Designing a minibinder against an ABC transporter ATP-binding protein

This site asks a binder to cover greasy side chains without stranding the charges beside them. The target, an ABC transporter ATP-binding protein from the Bacteroidota/Chlorobiota group, presents aromatic and aliphatic residues among acids, amides and lysine, spread over helices, strands and loops. All structures here are computed, and each change in binding reflects a model's judgment of the interface, with nothing measured.

The target sequence is: MSRQVTLEAVNLSKTYGLRAIFSHINFALRTGDRLGITGRNGTGKSTLLKLLAGVAEHTSGEVRRSVDDVVLSDGQQTRHLGFVAPYLQLYNEFTAWEHVELLQQMRGLAFDKSRAQGLFTRFGLERRIHDELNTFSSGMLQRVKYICALIHSPAILLLDEPMSNFDDDGVRTVREVIAEHSPNAVIVIATNDDADLSLTTHTLSVESTAFAAALD

The starting binder is: MLKERLRELEEAVDEASEVAKSGDPEQILKALQKNGNNPLILEILINFNDDDDDDDDDDEEEIQEIFKEFFKRYEEILKTYKKQRKEER

Here is the predicted structure of the unmutated complex.
């Protein structure tokens, strides 16, 4: 029914030069789990997300990713990962529609126009799909990033500051999307905002390395 | 594994750049898809604009400059593809 997704960190550490960003990160997540990564700014939350996405190298330890008992190779992660962050760069000279279509083409995946139209409507951009991204506000760009991250129904969804640049309607939409997607995925949320932690089933403090079930 | 990914990225960008000179949008798209589940686009998008203040490590800064260069090259290939796709008919 739902796919079996795992995401594990085993004694994971990252050091830049002589400075340790974090060490001894351990957790195991399965389909339906939503991990909140906490800590002050500059403590390595975004670095940990990038390691989980496979786009930065850890110093020691291991990240393990599987979908339906198939361990994901480095070359297969793009089809199964979604990533949203305020610092994520889009190709701004393309229209929003073109950008989503091009990502699916480059992933080698079918471009489901009906699903794409639904996501644009869901994020309030249905009248902007043919506008170039270089005309979009930061909030509109963040919405397109969610659409890009969700269009392929990723097994692992990684969200850095998920409510950044959103008004109340945007926050509500993201909360709904997370809840709807969670039964088929592992979701990881890096945030300083307690309101975002209400979305999580587990938390990990980067500073203390504590991994725990979220309080009900 | 990062070194292997950078090598794969460079090879993919070099090949797509060469194919883009032909102006054939189907060949450009095929070159961009060559690795199948290629993580290159996610890596370019995530690493290009990493202004998180976690660290100003010299190694990270050098890697970011490499990805910024690949992003520019990749963007030009995609613009060529977009242009040729529309002109194809």
């Amino acid at each position: 029914m739902s796919r079996q997704v795992t995401l594990e960190a085993v004694n994971l550490s990252k050091t830049y030069g002589l400075r340790a960003i974090f060490s001894h990160i351990n957790f195991a997540l399965r389909t339906g789990d939503r991990l909140g990564i906490t800590g002050r700014n500059g403590t390595g939350k975004s670095t940990l997300l990038k390691l989980l996405a496979g786009v930065a190298e850890h110093t020691s330890g291991e990240v393990r990713r599987s979908v339906d008992d198939v361990v994901l190779s480095d070359g297969q992660q793009t089809r199964h990962l979604g990533f949203v962050a305020p610092y994520l760069q889009l190709y701004n000279e393309f229209t929003a529609w073109e950008h989503v279509e091009l990502l699916q083409q480059m992933r080698g995946l079918a471009f489901d126009k009906s699903r794409a139209q639904g996501l644009f409507t869901r994020f309030g951009l249905e009248r902007r799909i043919h506008d170039e991204l270089n005309t979009f506000s930061s909030g509109m760009l963040q919405r397109v990033k969610y659409i890009c991250a969700l269009i392929h129904s990723p097994a692992i969804l990684l969200l850095d500051e998920p409510m950044s640049n959103f008004d109340d309607d945007g926050v509500r939409t993201v909360r709904e999307v997370i809840a709807e997607h969670s039964p088929n995925a592992v979701i990881v949320i890096a945030t300083n905002d307690d309101a975002d932690l209400s979305l999580t089933t587990h938390t990990l403090s980067v500073e203390s390395t504590a991994f725990a079930a979220a309080l009900d | 594994m990062l070194k292997e990914r950078l090598r794969e990225l460079e090879e993919a960008v070099d090949e797509a750049s060469e194919v883009a000179k032909s102006g054939d949008p189907e060949q450009i798209l095929k070159a961009l898809q060559k690795n199948g589940n290629n993580p290159l686009i996610l890596e370019i998008l995530i690493n290009f604009n990493d202004d998180d203040d976690d660290d100003d490590d010299d190694d990270e800064e050098e890697i970011q400059e490499i990805f910024k260069e690949f992003f520019k090259r990749y963007e030009e290939i995609l613009k060529t593809y977009k242009k040729q796709r529309k002109e194809e008919r």

The binder has three helices, with an acidic loop between the second and third. Each variant is built on and compared with the template, the best design so far.

The first variant pairs Q33->Y with E60->S. Binder Q33 hydrogen-bonds to the backbone of target Q105, and binder E60 to target Y16. I'd call the pair a heavy loser for predicted binding. No reliable pose emerges, though tyrosine's bulk and serine's short reach could each break a bond.

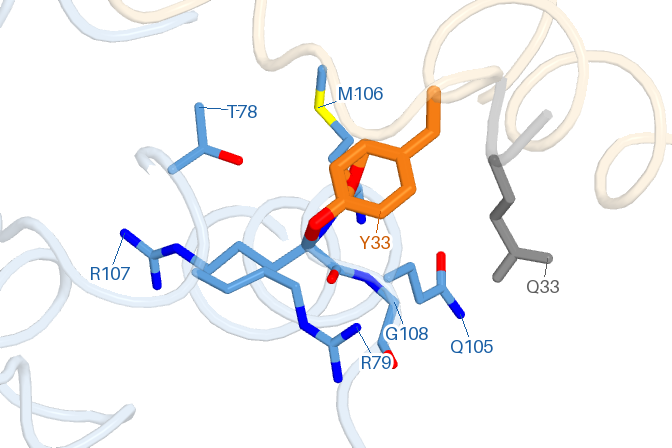
Q33->Y near target Q105 and M106, with the old side chain gray, the new one orange and target residues blue. Each close-up shows one of several predicted models, with close polar atoms joined by dashes; the text counts only contacts that most of the models share.

Next come R5->I, N37->E and D55->E. Binder R5, in helix 1, forms a salt bridge with target D74 and bonds to the G54 backbone; the other two only graze the target. The predicted grip loosens. The binder cannot be placed confidently, leaving the cause open.

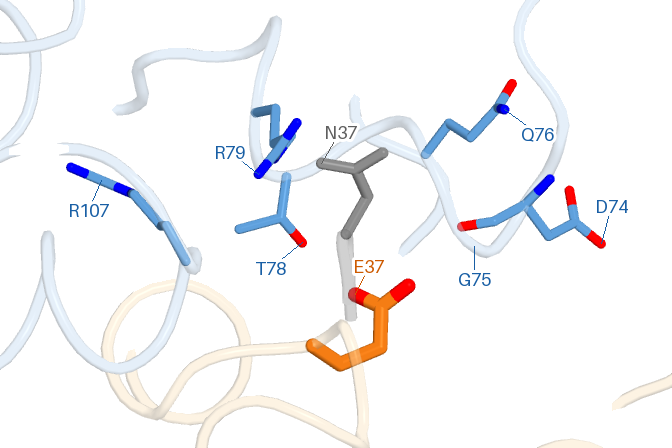
N37->E near target G75, Q76 and T78, overlaid on the template's pose.

Q33->L comes with L45->I, in helix 2, where the leucine rests against target L88 and Y91. In predicted binding, the result is a loss relative to the template. The pose is uncertain, but leucine cannot make Q33's hydrogen bond, and beta-branched isoleucine may fit differently.

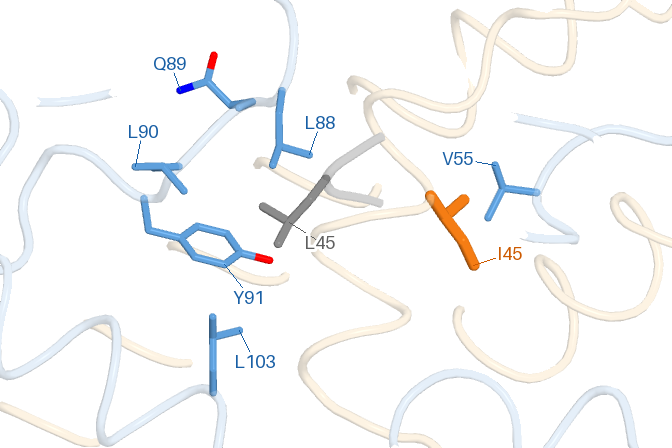
L45->I near target L88 and Y91, overlaid on the template's pose.

R5->N and E43->L replace the arginine paired with target D74 and a glutamate lying against target V55. At a glance, they seem to hurt modelled binding. Leucine looks a natural partner for valine, yet no dependable complex appears to explain the loss.

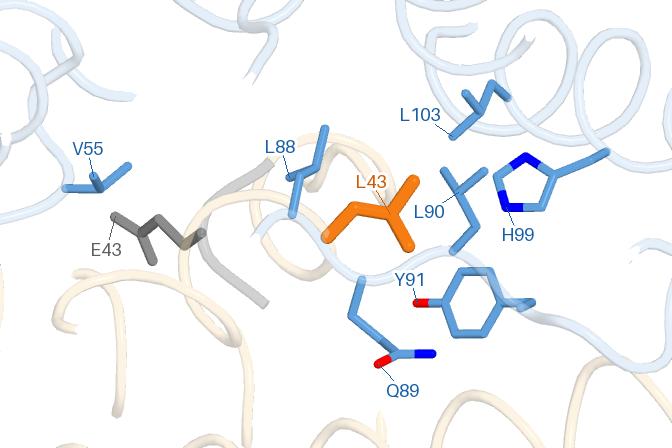
E43->L near target V55 and Y91, overlaid on the template's pose.

Q33->R, D54->R and L78->N change the partner of target Q105, a loop residue whose backbone bonds to target R19, and a helix 3 leucine nestled against target Y91, F94 and M106. I'd call this a large predicted loss. Without a trustworthy pose, I suspect the polar amide on that greasy patch, though arginine near target R19 could also repel.

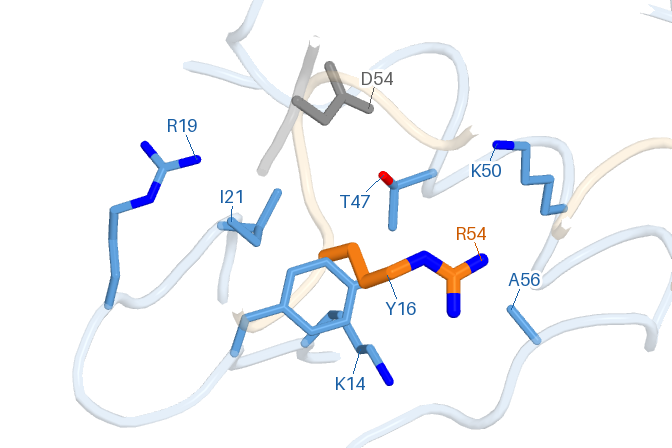
D54->R near target R19 and K50, overlaid on the template's pose.

E43->L returns with L78->V, altering the contacts with target V55 and the aromatic patch. The modelled grip loosens sharply, and the placement is unreliable. Valine, like asparagine, may fail to fill the space leucine occupies, although neither is tested alone.

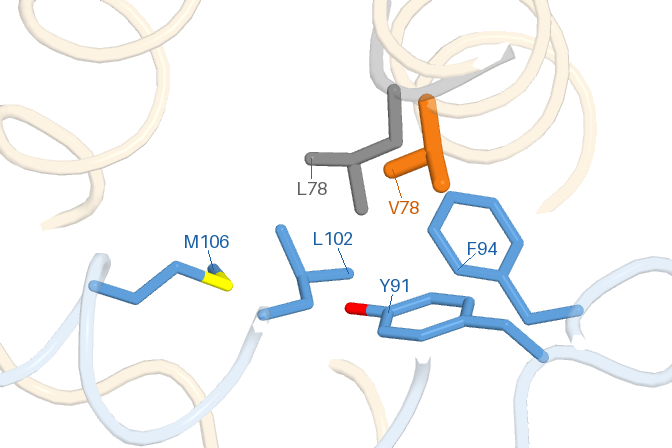
L78->V near target Y91, F94, L102 and M106.

M1->P and L40->Y change residues that skim target E57 and D74, and T78, respectively, while N49->G removes a hydrogen bond to target Q89. Computed binding falls below the template's. With no settled pose, I cannot separate added bulk from added flexibility.

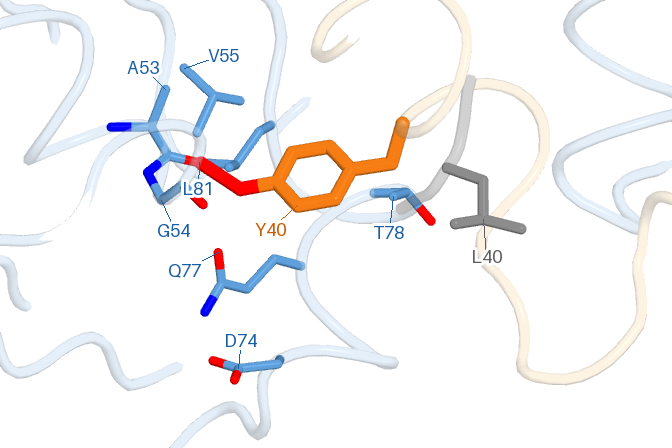
L40->Y near target V55, Q77 and T78.

N37->Y and D57->Y put rings at a position brushing target G75, Q76 and T78 and at a loop position against target Y16. On a quick look, they seem to harm predicted binding. There are no credible new contacts to say why.

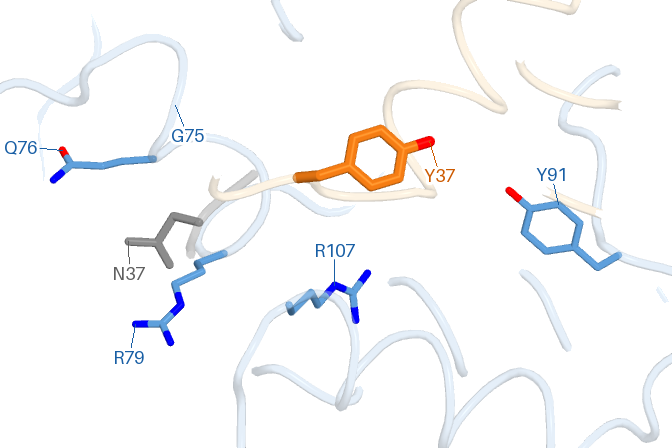
N37->Y near target G75, Q76 and R79, overlaid on the template's pose.

R5->T removes the bridge to target D74, and G36->A adds a methyl where the binder just reaches target M106. I'd call the pair neutral for predicted binding, so the template stays. The pose shifts: T5 only brushes target E57, while binder A36, P39 and I46 settle against target M106, D74 and L88, respectively. The bridge appears dispensable, perhaps because these contacts compensate.

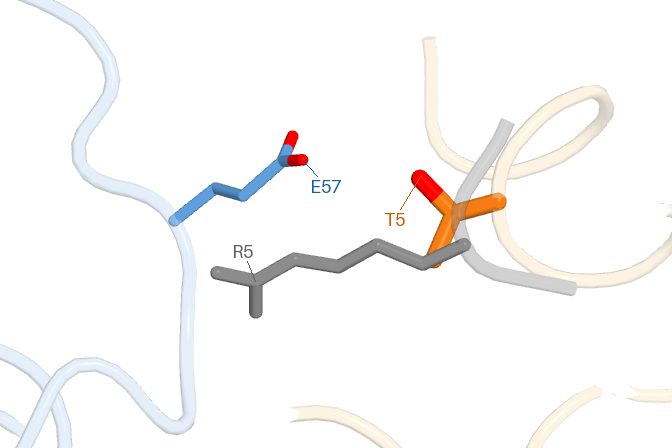
R5->T near target E57, with the old binder overlaid on the new pose.

L29->K, E43->I and D57->T alter residues resting on target Q105, V55 and Y16, respectively. The predicted grip weakens greatly, with no convincing pose. Every hydrophobic replacement of E43 so far accompanies a loss, but always alongside other mutations.

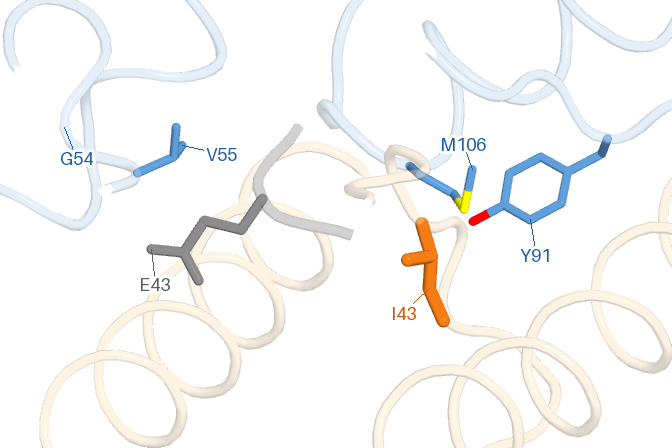
E43->I near target G54 and V55, overlaid on the template's pose.

L32->A, F48->D and D50->N change a light contact with target M106, a ring against target Q89 and a salt bridge to target K50. For computed binding, the result is far below the template. The pose is again unresolved; another acid beside the already acidic loop is one possible cost.

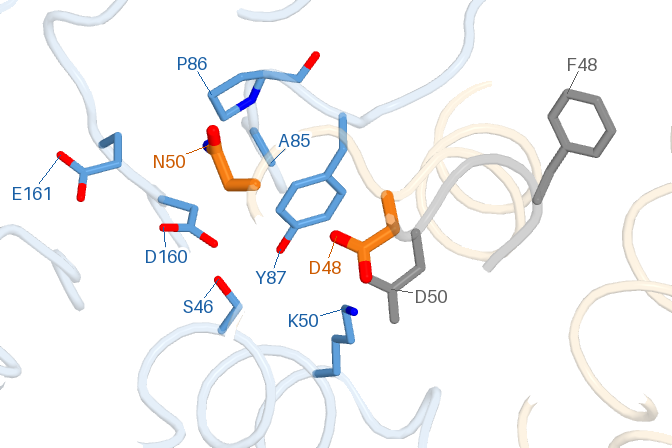
F48->D and D50->N near target K50 and Y87, overlaid on the template's pose.

D50->E lengthens the acid paired with target K50. With it, K82->M replaces a helix 3 lysine that bridges to target E98, bonds to the E93 backbone and lies against F94. At first pass, they seem to help predicted binding, and both enter the template. Binder E50 has no lasting contact, and R5 loses its bridge, but M82 lies against target F94, E98 and L102, and binder Q33 gains M106. Wider nonpolar contact plausibly outweighs the lost ion pairs, though the mutations share the credit.

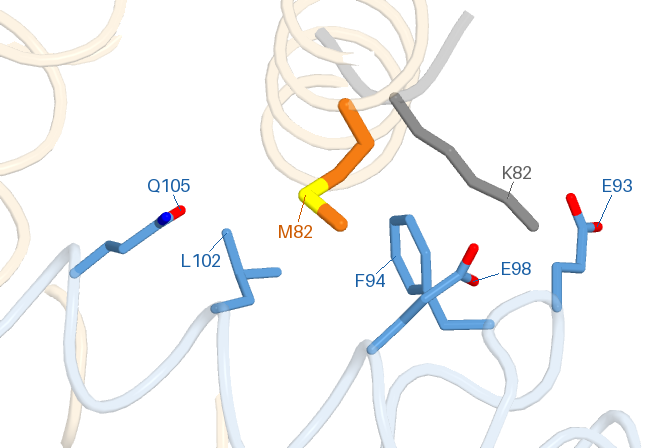
K82->M near target F94, E98 and L102.

G36->A returns with F48->S; in this template the glycine grazes target T78 and the phenylalanine leans on target Q89. I'd call the pair a predicted winner, and both are kept. A36 lightly touches target T78 and M106, and S48 just reaches Q89, which hardly explains the gain. Alanine may steady helix 2, but its earlier appearance brought no net improvement.

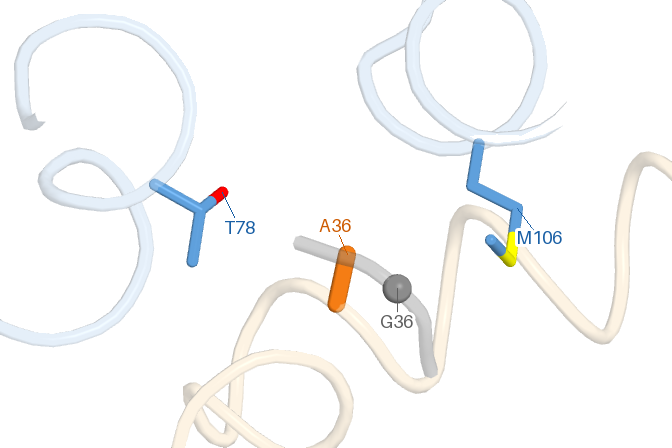
G36->A near target T78 and M106.

N49->G is paired with M82->R. The asparagine now contacts target Y87 and bonds to its backbone, while the methionine covers target F94, E98 and L102. The modelled grip neither tightens nor loosens, so neither is kept. G49 retains only slight contacts, but binder N47 gains a bond to the target V55 backbone. R82 recovers the lysine's bonds to target E93 and E98 and still meets F94, suggesting that this position accommodates long side chains of either kind.

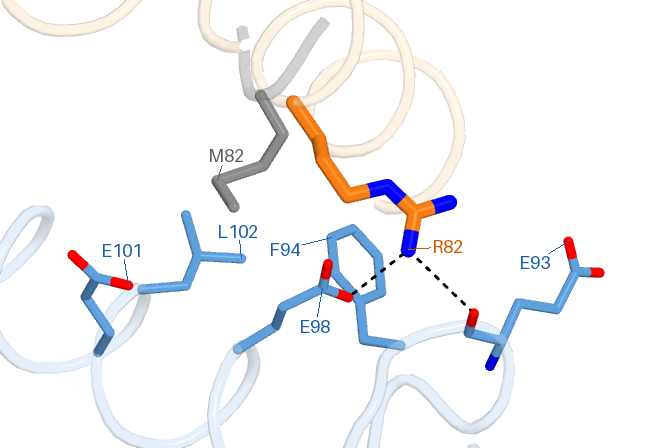
M82->R near target E93, F94 and E98.

L32->F and D51->F introduce rings at glancing contacts with target M106 and Y87, respectively. Predicted binding comes out below the template's. F32 does press against target M106, but F51 finds no stable partner, and binder Q33, E75 and Y81 lose packing with target M106, E93 and Q105. New contacts around target G75 and R107 apparently do not repay those losses.

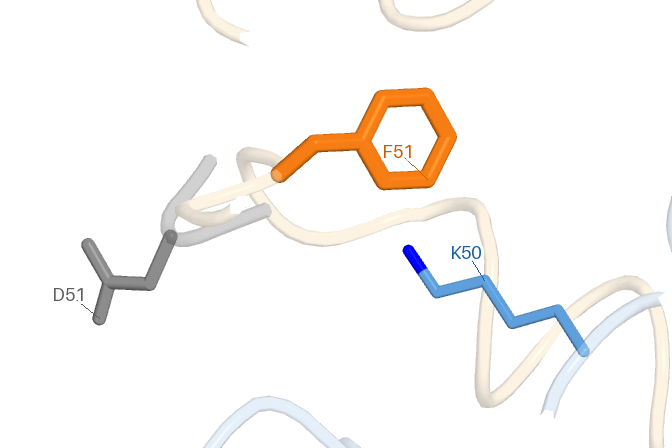
D51->F near target K50, with the old binder overlaid on the new pose.

P39->M, I46->V and I77->V come together. The helix 2 proline grazes target G54, D74 and T78, I46 sits against target K50, V55, F83 and Y87, and I77 has no consistent contact. On inspection, they seem to help predicted binding greatly, and all are kept. The pose shifts: M39 meets target M106, V46 moves to target Q89, and V77 still has no steady partner. Binder A36 and L40 now rest on target T78, and binder I41 replaces L42 and E43 against target V55. Removing proline may let helix 2 reseat itself, though no variant isolates that mutation.

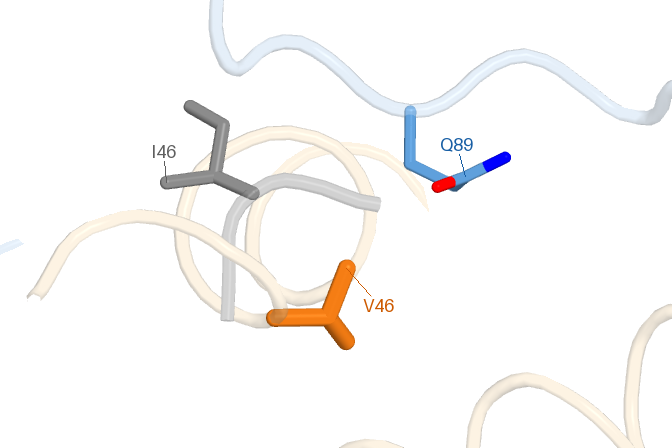
I46->V near target Q89, with the old binder overlaid on the new pose.

This is the best design overall, with a confidently modelled interface and far better predicted binding than the start. It carries G36->A, P39->M, I46->V, F48->S, D50->E, I77->V and K82->M.

Its sequence is: MLKERLRELEEAVDEASEVAKSGDPEQILKALQKNANNMLILEILVNSNEDDDDDDDDDEEEIQEIFKEFFKRYEEVLKTYMKQRKEER

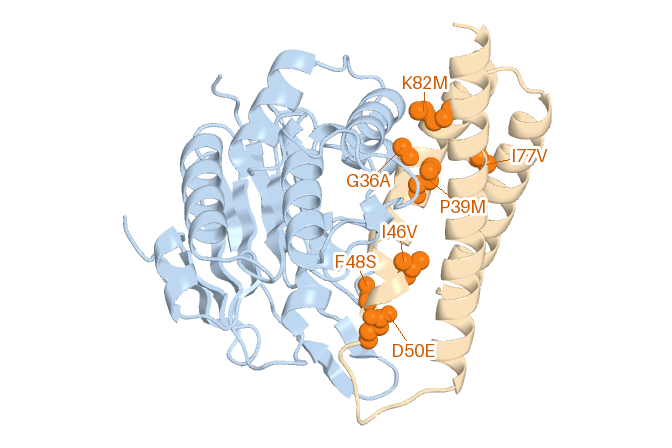
The final complex, with the target pale blue, the binder pale orange and side chains changed from the start as orange spheres.

The predictions favor nonpolar cover for two target patches. Binder F71, L78, Y81 and M82 span target Y91, F94 and L102, with leucine the safest choice at 78 and a long side chain at 82. On helix 2, binder I41 and I44 cover target V55 and F83, with M39 on target M106 and A36 and L40 on target T78.

Around these patches, the models favor polar partners: binder Q33 and Y81 bond to target Q105, E43 to target Q89 and Y91, N47 to target Y87 and Q89, and a small S48 to target K50. Binder K79, R85 and K86 pair with target E93, E101 and E98, respectively. The predictions discourage shrinking L78, replacing Q33, making E43 hydrophobic or adding rings at glancing contacts, though each warning rests on combined mutations. The starting salt bridges to target D74 and K50 appear expendable.